Client: My target is a bacterial chemoreceptor zinc-binding domain-containing protein, possibly just one domain of it. The site is a mostly helical surface with an adjoining loop.

Target sequence: MNKEHILEHLRAAKSAHIKWVQKAKFLINGMDVKEDAIPVDSTECKFGQWFYAEGQVLNALSNNPIECMIKIEKLHFNLHDVYMNIFNIYFNKPKGGFFSRIFGQKTHIKDDEIDKAKEYYINLESISNELIEELNRLERRLMAVSEEKIKKLM

Starting minibinder: SLEELVEEMSELYELIKKKGNPAVQEALQKLQEAFREGPQSDNAQDALKDLQDVIIASGDPEIQRQYMKFFDVFFDDDDDDFFYSLS

Backbone model:
Amino acid sequence: MNKEHILEHLRAAKSAHIKWVQKAKFLINGMDVKEDAIPVDSTECKFGQWFYAEGQVLNALSNNPIECMIKIEKLHFNLHDVYMNIFNIYFNKPKGGFFSRIFGQKTHIKDDEIDKAKEYYINLESISNELIEELNRLERRLMAVSEEKIKKLM
Amino acid sequence: SLEELVEEMSELYELIKKKGNPAVQEALQKLQEAFREGPQSDNAQDALKDLQDVIIASGDPEIQRQYMKFFDVFFDDDDDDFFYSLS
Repeated sequence: MNKEHILEHLRAAKSAHIKWVQKAKFLINGMDVKEDAIPVDSTECKFGQWFYAEGQVLNALSNNPIECMIKIEKLHFNLHDVYMNIFNIYFNKPKGGFFSRIFGQKTHIKDDEIDKAKEYYINLESISNELIEELNRLERRLMAVSEEKIKKLM
Repeated sequence: SLEELVEEMSELYELIKKKGNPAVQEALQKLQEAFREGPQSDNAQDALKDLQDVIIASGDPEIQRQYMKFFDVFFDDDDDDFFYSLS
């Protein structure tokens, strides 16, 4: 794994999480977002899969990216946790009335639940912005590391 | 793929021409003009953000569903940099 490959993963992570937050924006605005469109587990998203596998070698770098790695991990978990709260409002509601199920009606969501989802979305956006900032910091620290040092991690 | 992107964009264009409100139609026209400069230009990114906002505000579920299909294809794989400014 070379420096360019690692930087591509970090860049893709930023874009993927921006895309993910935009889908939540669609959802809270009443757009018909499918339940299976977004992974809810932090280890199932493309970034999580890389981060908990190959990405962990970055913890051994001497310029101490481990602070960035720890913050990124925490922010990533928090992002998924807040997203799960939004997801549960829209998809995992208690059973609707008998007729709602038979006629294929989407679950009825109360106005106060929609307001709560919008509050969760504000938190989601804030966490996403912090995650992007930490990913940018990790990128800058990686750019300061020589290709030789990165090769030694492998 | 480029083929899928062209197809989804064409379907979105047809829907907006057919039943889009004036704000949605104007935003689509501006996006098409901006793409002539390049889809990664600042003007194209701004136009795409504006189109998304007016489609959300329109409340038209058919146009919104087609926009989400376009969004999924356009944001798929290695085009992530283009959507970077949508956050």

Consultant: Every structure here is predicted, and every verdict on binding is computed from those models rather than measured. Each mutant is compared with the parent sequence, the best design up to that point.

Client: What about D53Y/D72A? The binder's Asp53 and Asp72 form salt bridges with target Lys25 and Lys23, respectively.

Consultant: That is a far poorer predicted binder, with no reliable pose. Losing both charge pairs probably hurts, though their effects can't be separated.

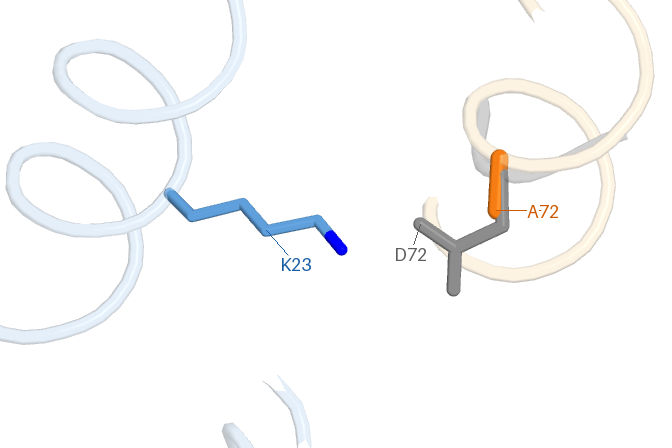
D72A near target Lys23, overlaid on the parent's pose, with the old side chain gray, the new one orange and target residues blue. In every panel, a dashed line is a polar contact in that particular model; only those that persist from model to model count as bonds in the text.

Client: And R65Q/F75L? Binder Arg65 has no stable contact, while Phe75 rests against target Lys19 and makes a backbone hydrogen bond to it.

Consultant: The pair is predicted to be deleterious, and the binder's placement becomes uncertain. Leucine may substitute badly for the ring, but Arg65 could also matter indirectly.

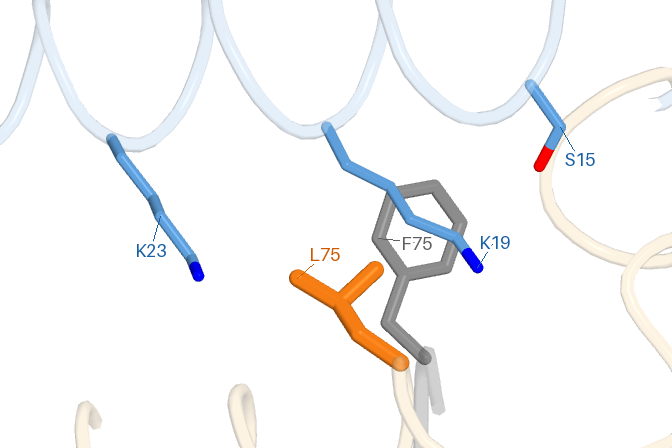
F75L beside target Ser15, Lys19 and Lys23.

Client: What does D81Q do? Binder Asp81 lies against target Arg11.

Consultant: It gives a better predicted binder and becomes the parent sequence. The pose shifts, and Gln81 has no lasting partner, so its contacts don't explain the gain.

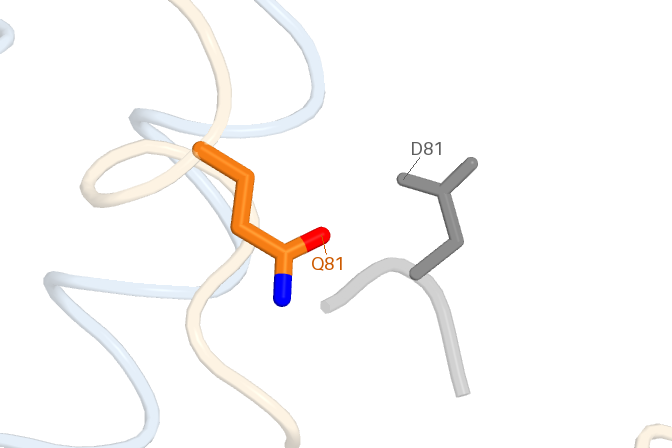
D81Q, with the old binder overlaid on the new pose.

Client: How about F75M? Binder Phe75 now only grazes target Ser15 and Lys19.

Consultant: It is predicted to be deleterious. The binder moves, and Met75 meets target Ile18 and Lys19, with a backbone hydrogen bond to the latter. Those contacts don't account for the loss; perhaps phenylalanine supports a better overall placement.

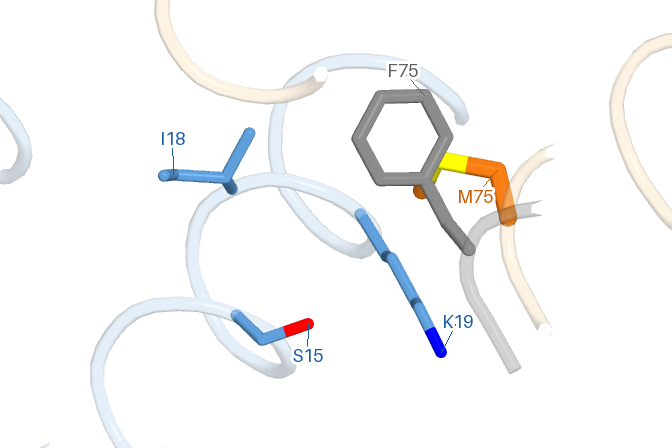
F75M beside target Ser15, Ile18 and Lys19.

Client: And D53Q/F75Y, changing the bridge to target Lys25 and that same lightly touching ring?

Consultant: This mutant is a much poorer predicted binder and cannot be placed confidently. Glutamine lacks the charge that complements lysine, and tyrosine adds a hydroxyl to accommodate. Either could be responsible.

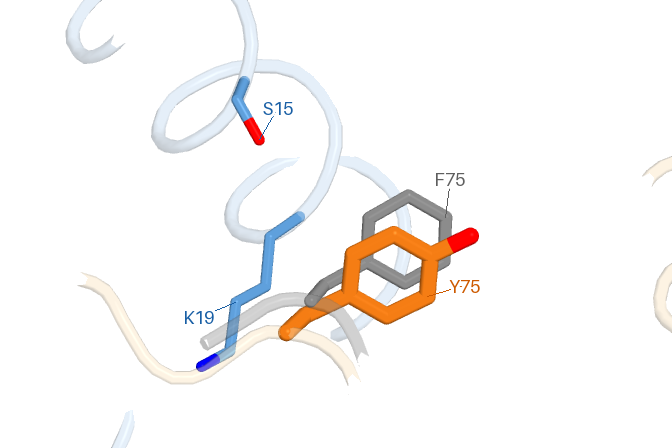
F75Y near target Ser15 and Lys19.

Client: What about Q52N/F82Q? Binder Gln52 hydrogen-bonds to target Gln22 and touches Phe26. Binder Phe82 sits against target His5, Glu8 and His9.

Consultant: Together they are predicted to be beneficial, and both carry forward. Asn52 keeps those interactions and also packs against target Gln22, while Gln82 has no stable partner. In the shifted pose, binder Gln40 and Gln45 reach target Ser15, and binder Asp42 pairs with target Lys14. Binder Ile56 loses target Met31, and binder Asp72 loses its bridge. The shorter amide, the release of Phe82, or both may allow this reseating.

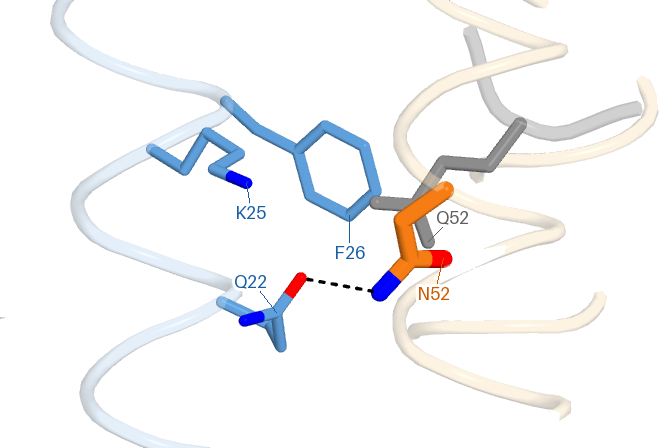
Q52N among target Gln22, Lys25 and Phe26.

Client: How does Q40D/F83E/Y84A fare? Binder Gln40 touches target Ser15, binder Phe83 has no regular partner, and binder Tyr84 lies against target Trp20, Ala37 and Pro39.

Consultant: It is predicted to be strongly deleterious. None of the new residues holds a contact, and the pose changes, costing binder Asp42 its bridge and Gln45 its packing. Removing aromatic bulk or adding charge to an already acidic binder may unsettle it.

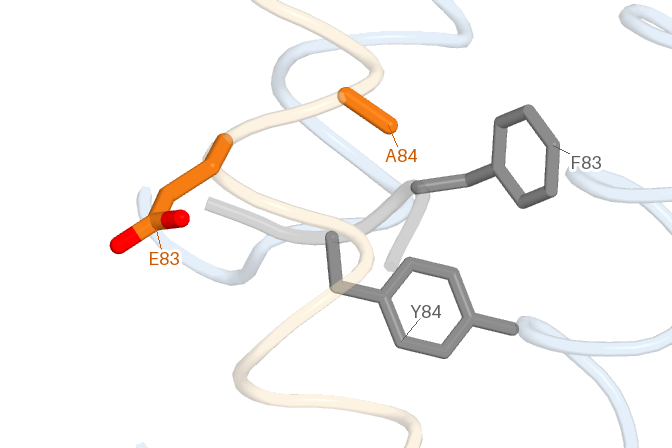
Y84A and F83E, with the old binder overlaid on the new pose.

Client: And F75Q/D78A? Binder Phe75 now contacts target Lys19, Trp20 and Lys23, while binder Asp78 touches nothing consistently.

Consultant: The result is a far poorer predicted binder. Gln75 retains only target Lys19. The binder shifts, regaining its Asp72 bridge but losing contacts with target Lys14 and Ser15. A polar amide plausibly replaces the ring badly, although D78A may contribute.

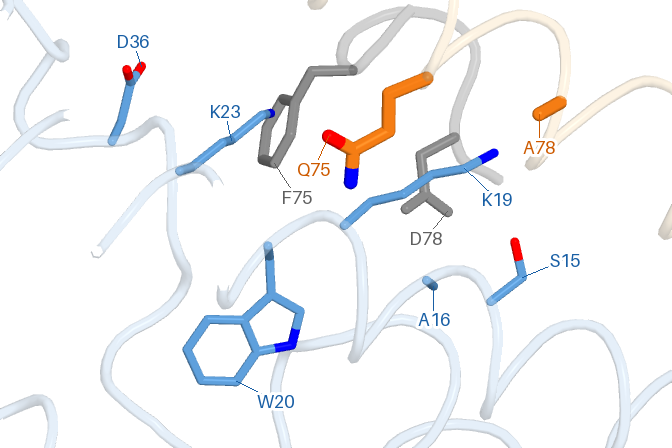
F75Q and D78A, with target residues including Lys19, Trp20 and Lys23.

Client: What of I56Q/L86I? Binder Ile56 nestles against target Lys25, Phe26 and Asn29, and binder Leu86 against target Ala37.

Consultant: They are predicted to be highly deleterious, leaving no dependable pose. I suspect the loss of a hydrophobic partner for target Phe26, but neither mutation is isolated.

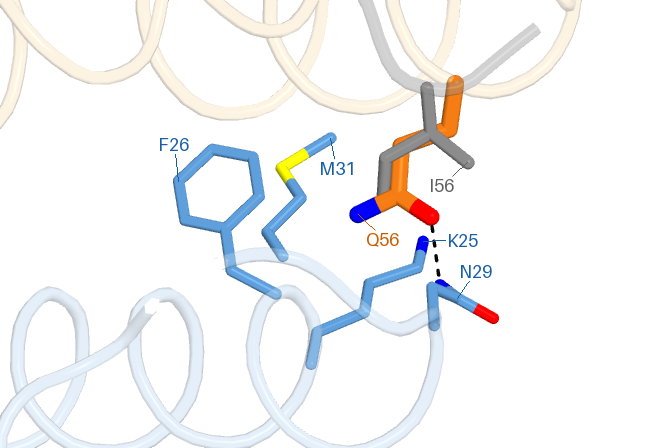
I56Q near target Lys25, Phe26, Asn29 and Met31.

Client: And Y13R/Q45L/D79E? In the binder, Tyr13 has no steady contact, Gln45 meets target Ser15 and Ile18, and Asp79 just brushes target Lys46.

Consultant: This is a better predicted binder and the new parent sequence. Leu45 keeps the same partners, Arg13 and Glu79 have none that persist, and binder Lys49 gains target Gln22. Leucine probably suits the nonpolar Ile18 better than glutamine does, though the gain belongs to the whole set.

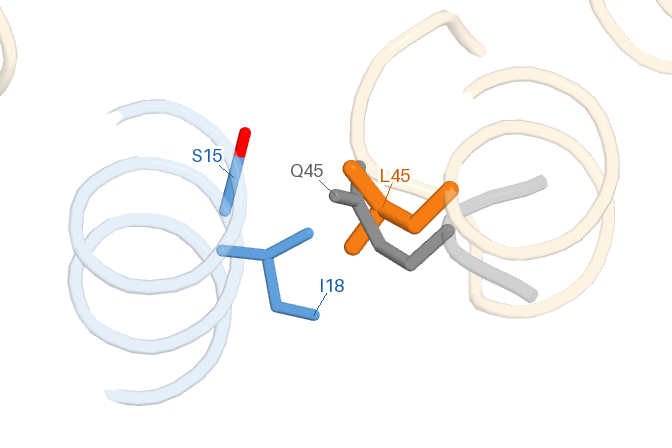
Q45L beside target Ser15 and Ile18.

Client: What about D42Q/I55Y/D80T? Binder Asp42 bridges to target Lys14, binder Ile55 skims target Met31, and binder Asp80 lacks a stable partner.

Consultant: That combination is predicted to be very deleterious, and no trustworthy pose emerges. The missing charge pair or the bulky tyrosine could explain it, without excluding D80T.

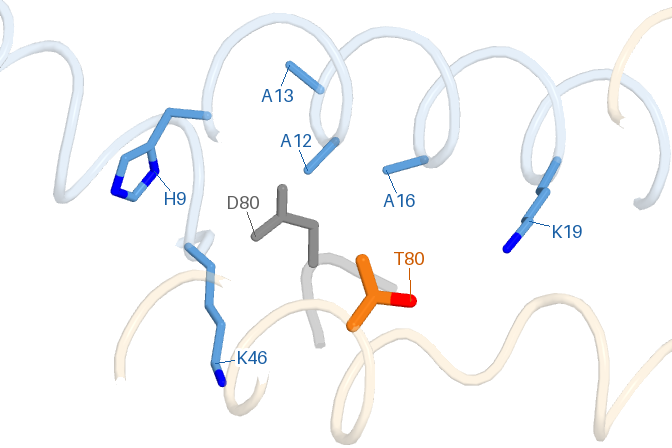
D80T overlaid on the parent's pose, with target residues including Ala12, Ala16 and Lys46.

Client: And F35I/Q64H? Binder Phe35 makes no sustained contact, and Gln64 leans on target Met31.

Consultant: The pair is predicted to be beneficial and joins the parent sequence. His64 still meets target Met31, and Ile35 stays unengaged. Binder Phe74 and Phe75 lose target Lys19 and Trp20, respectively. The contacts offer no clear reason for the improvement.

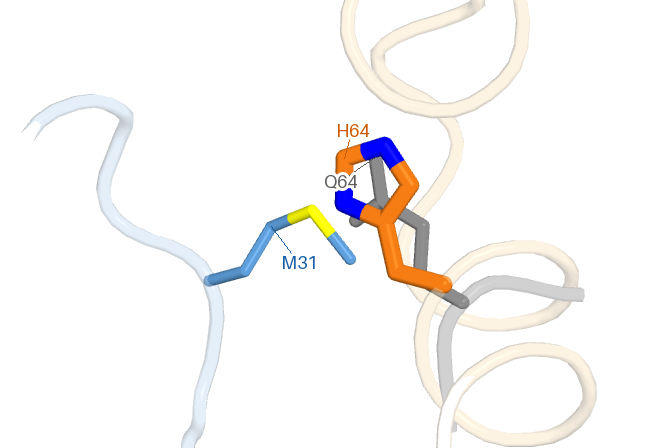
Q64H beside target Met31.

Client: What does M68L do? Binder Met68 sits against target Phe26 and Met31.

Consultant: It is predicted to be neutral, so methionine stays. Leu68 keeps both partners and adds target Asp32. A similarly sized hydrophobic side chain seems to serve equally well.

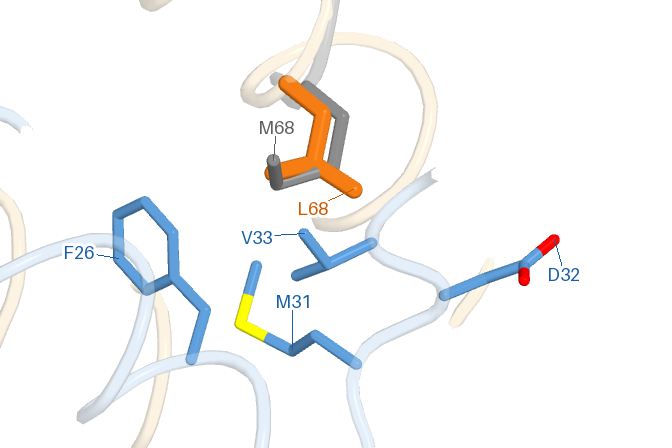
M68L among target Phe26, Met31, Asp32 and Val33.

Client: How about K49I/F75M/D78V? Binder Lys49 lies along target Ile18 and Gln22, binder Phe75 touches target Lys19, and binder Asp78 remains without a regular contact.

Consultant: It is a much poorer predicted binder, with no convincing placement. F75M is a suspect, given its earlier result alone, but the other mutations may add to the damage.

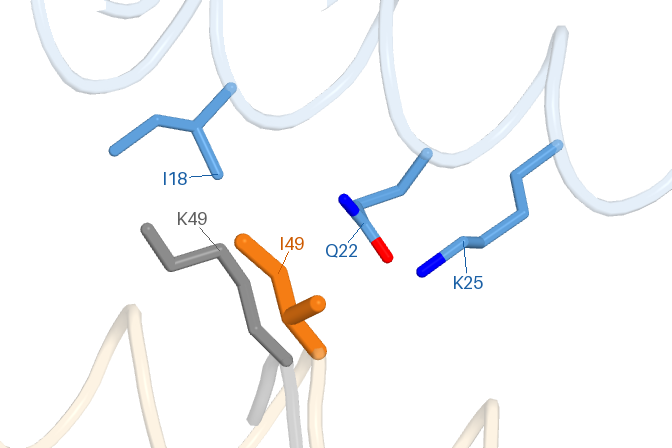
K49I overlaid on the parent's pose, near target Ile18, Gln22 and Lys25.

Client: And I56H/M68F? Both binder residues touch target Phe26, with Ile56 also meeting target Lys25 and Asn29, and Met68 meeting target Met31.

Consultant: They are predicted to be severely deleterious, and the pose is unresolved. Two rigid rings may crowd a patch that accommodates aliphatic side chains.

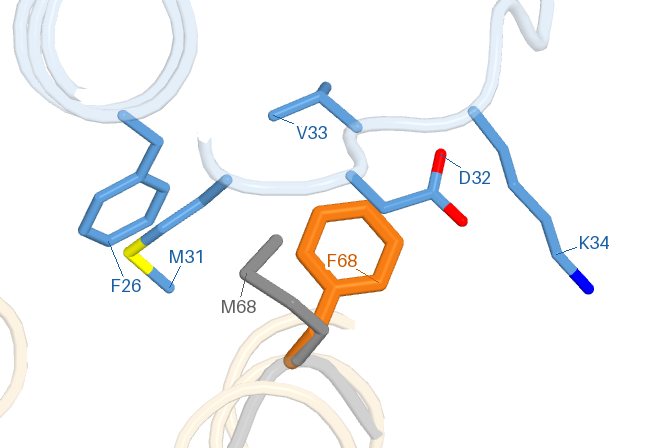
M68F overlaid on the parent's pose, with target residues including Phe26, Met31 and Val33.

Client: What about K49I/H64Q? Binder Lys49 contacts target Ile18 and Gln22, and binder His64 contacts target Met31.

Consultant: This pair is predicted to be neutral, so the parent sequence stands. Both positions keep their partners. Binder Met68 gains target Val33, binder Phe83 gains target Leu79, and binder Gln81 forms a backbone-to-backbone hydrogen bond with target Lys46. Unless the mutations offset each other, position 49 seems to supply packing more than charge, and histidine is dispensable at 64.

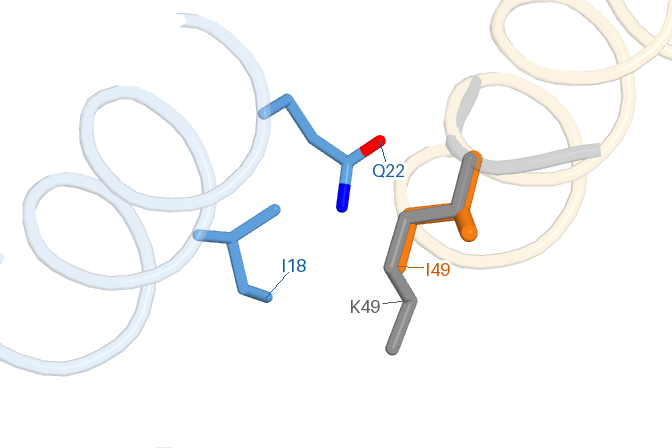
K49I beside target Ile18 and Gln22.

Client: Which design comes out best?

Consultant: The one carrying Y13R/F35I/Q45L/Q52N/Q64H/D79E/D81Q/F82Q. It is a far better predicted binder than the start, with a confidently modelled interface.

Its sequence: SLEELVEEMSELRELIKKKGNPAVQEALQKLQEAIREGPQSDNALDALKDLNDVIIASGDPEIHRQYMKFFDVFFDDDEDQQFYSLS

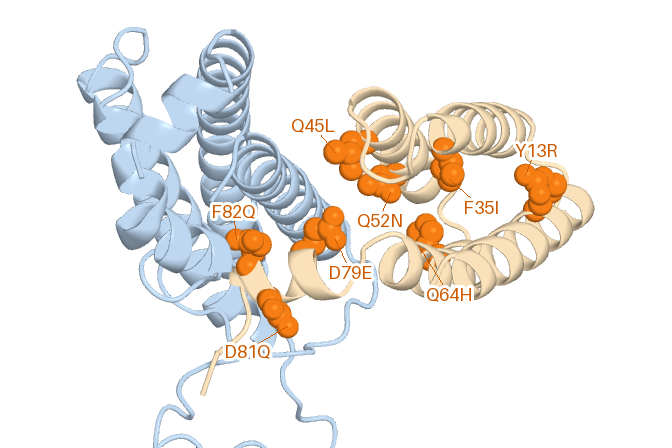
The whole final complex, with the target pale blue, the binder pale orange and side chains that differ from the start as orange spheres.

Client: So what does this target want from a binder?

Consultant: The predictions favor a hydrophobic center on the binder's third and fourth helices. Binder Ile56, Tyr67, Met68 and Phe71 surround target Phe26, although the two aromatics are untested. Methionine or leucine suits position 68, and histidine or glutamine at 64 meets target Met31. Binder Leu45 and either lysine or isoleucine at 49 cover target Ile18, while phenylalanine is preferred at 75, beside target Lys19.

Around that center, they favor acidic residues at binder positions 42 and 53, facing target Lys14 and Lys25, and an amide at 52 to hydrogen-bond with target Gln22. They disfavor mutants that neutralize those acids, put polar residues at 56, put a ring at 68 or replace Phe75. Of those warnings, only the one about Phe75 has support from a single mutation; the others are inferred from combinations.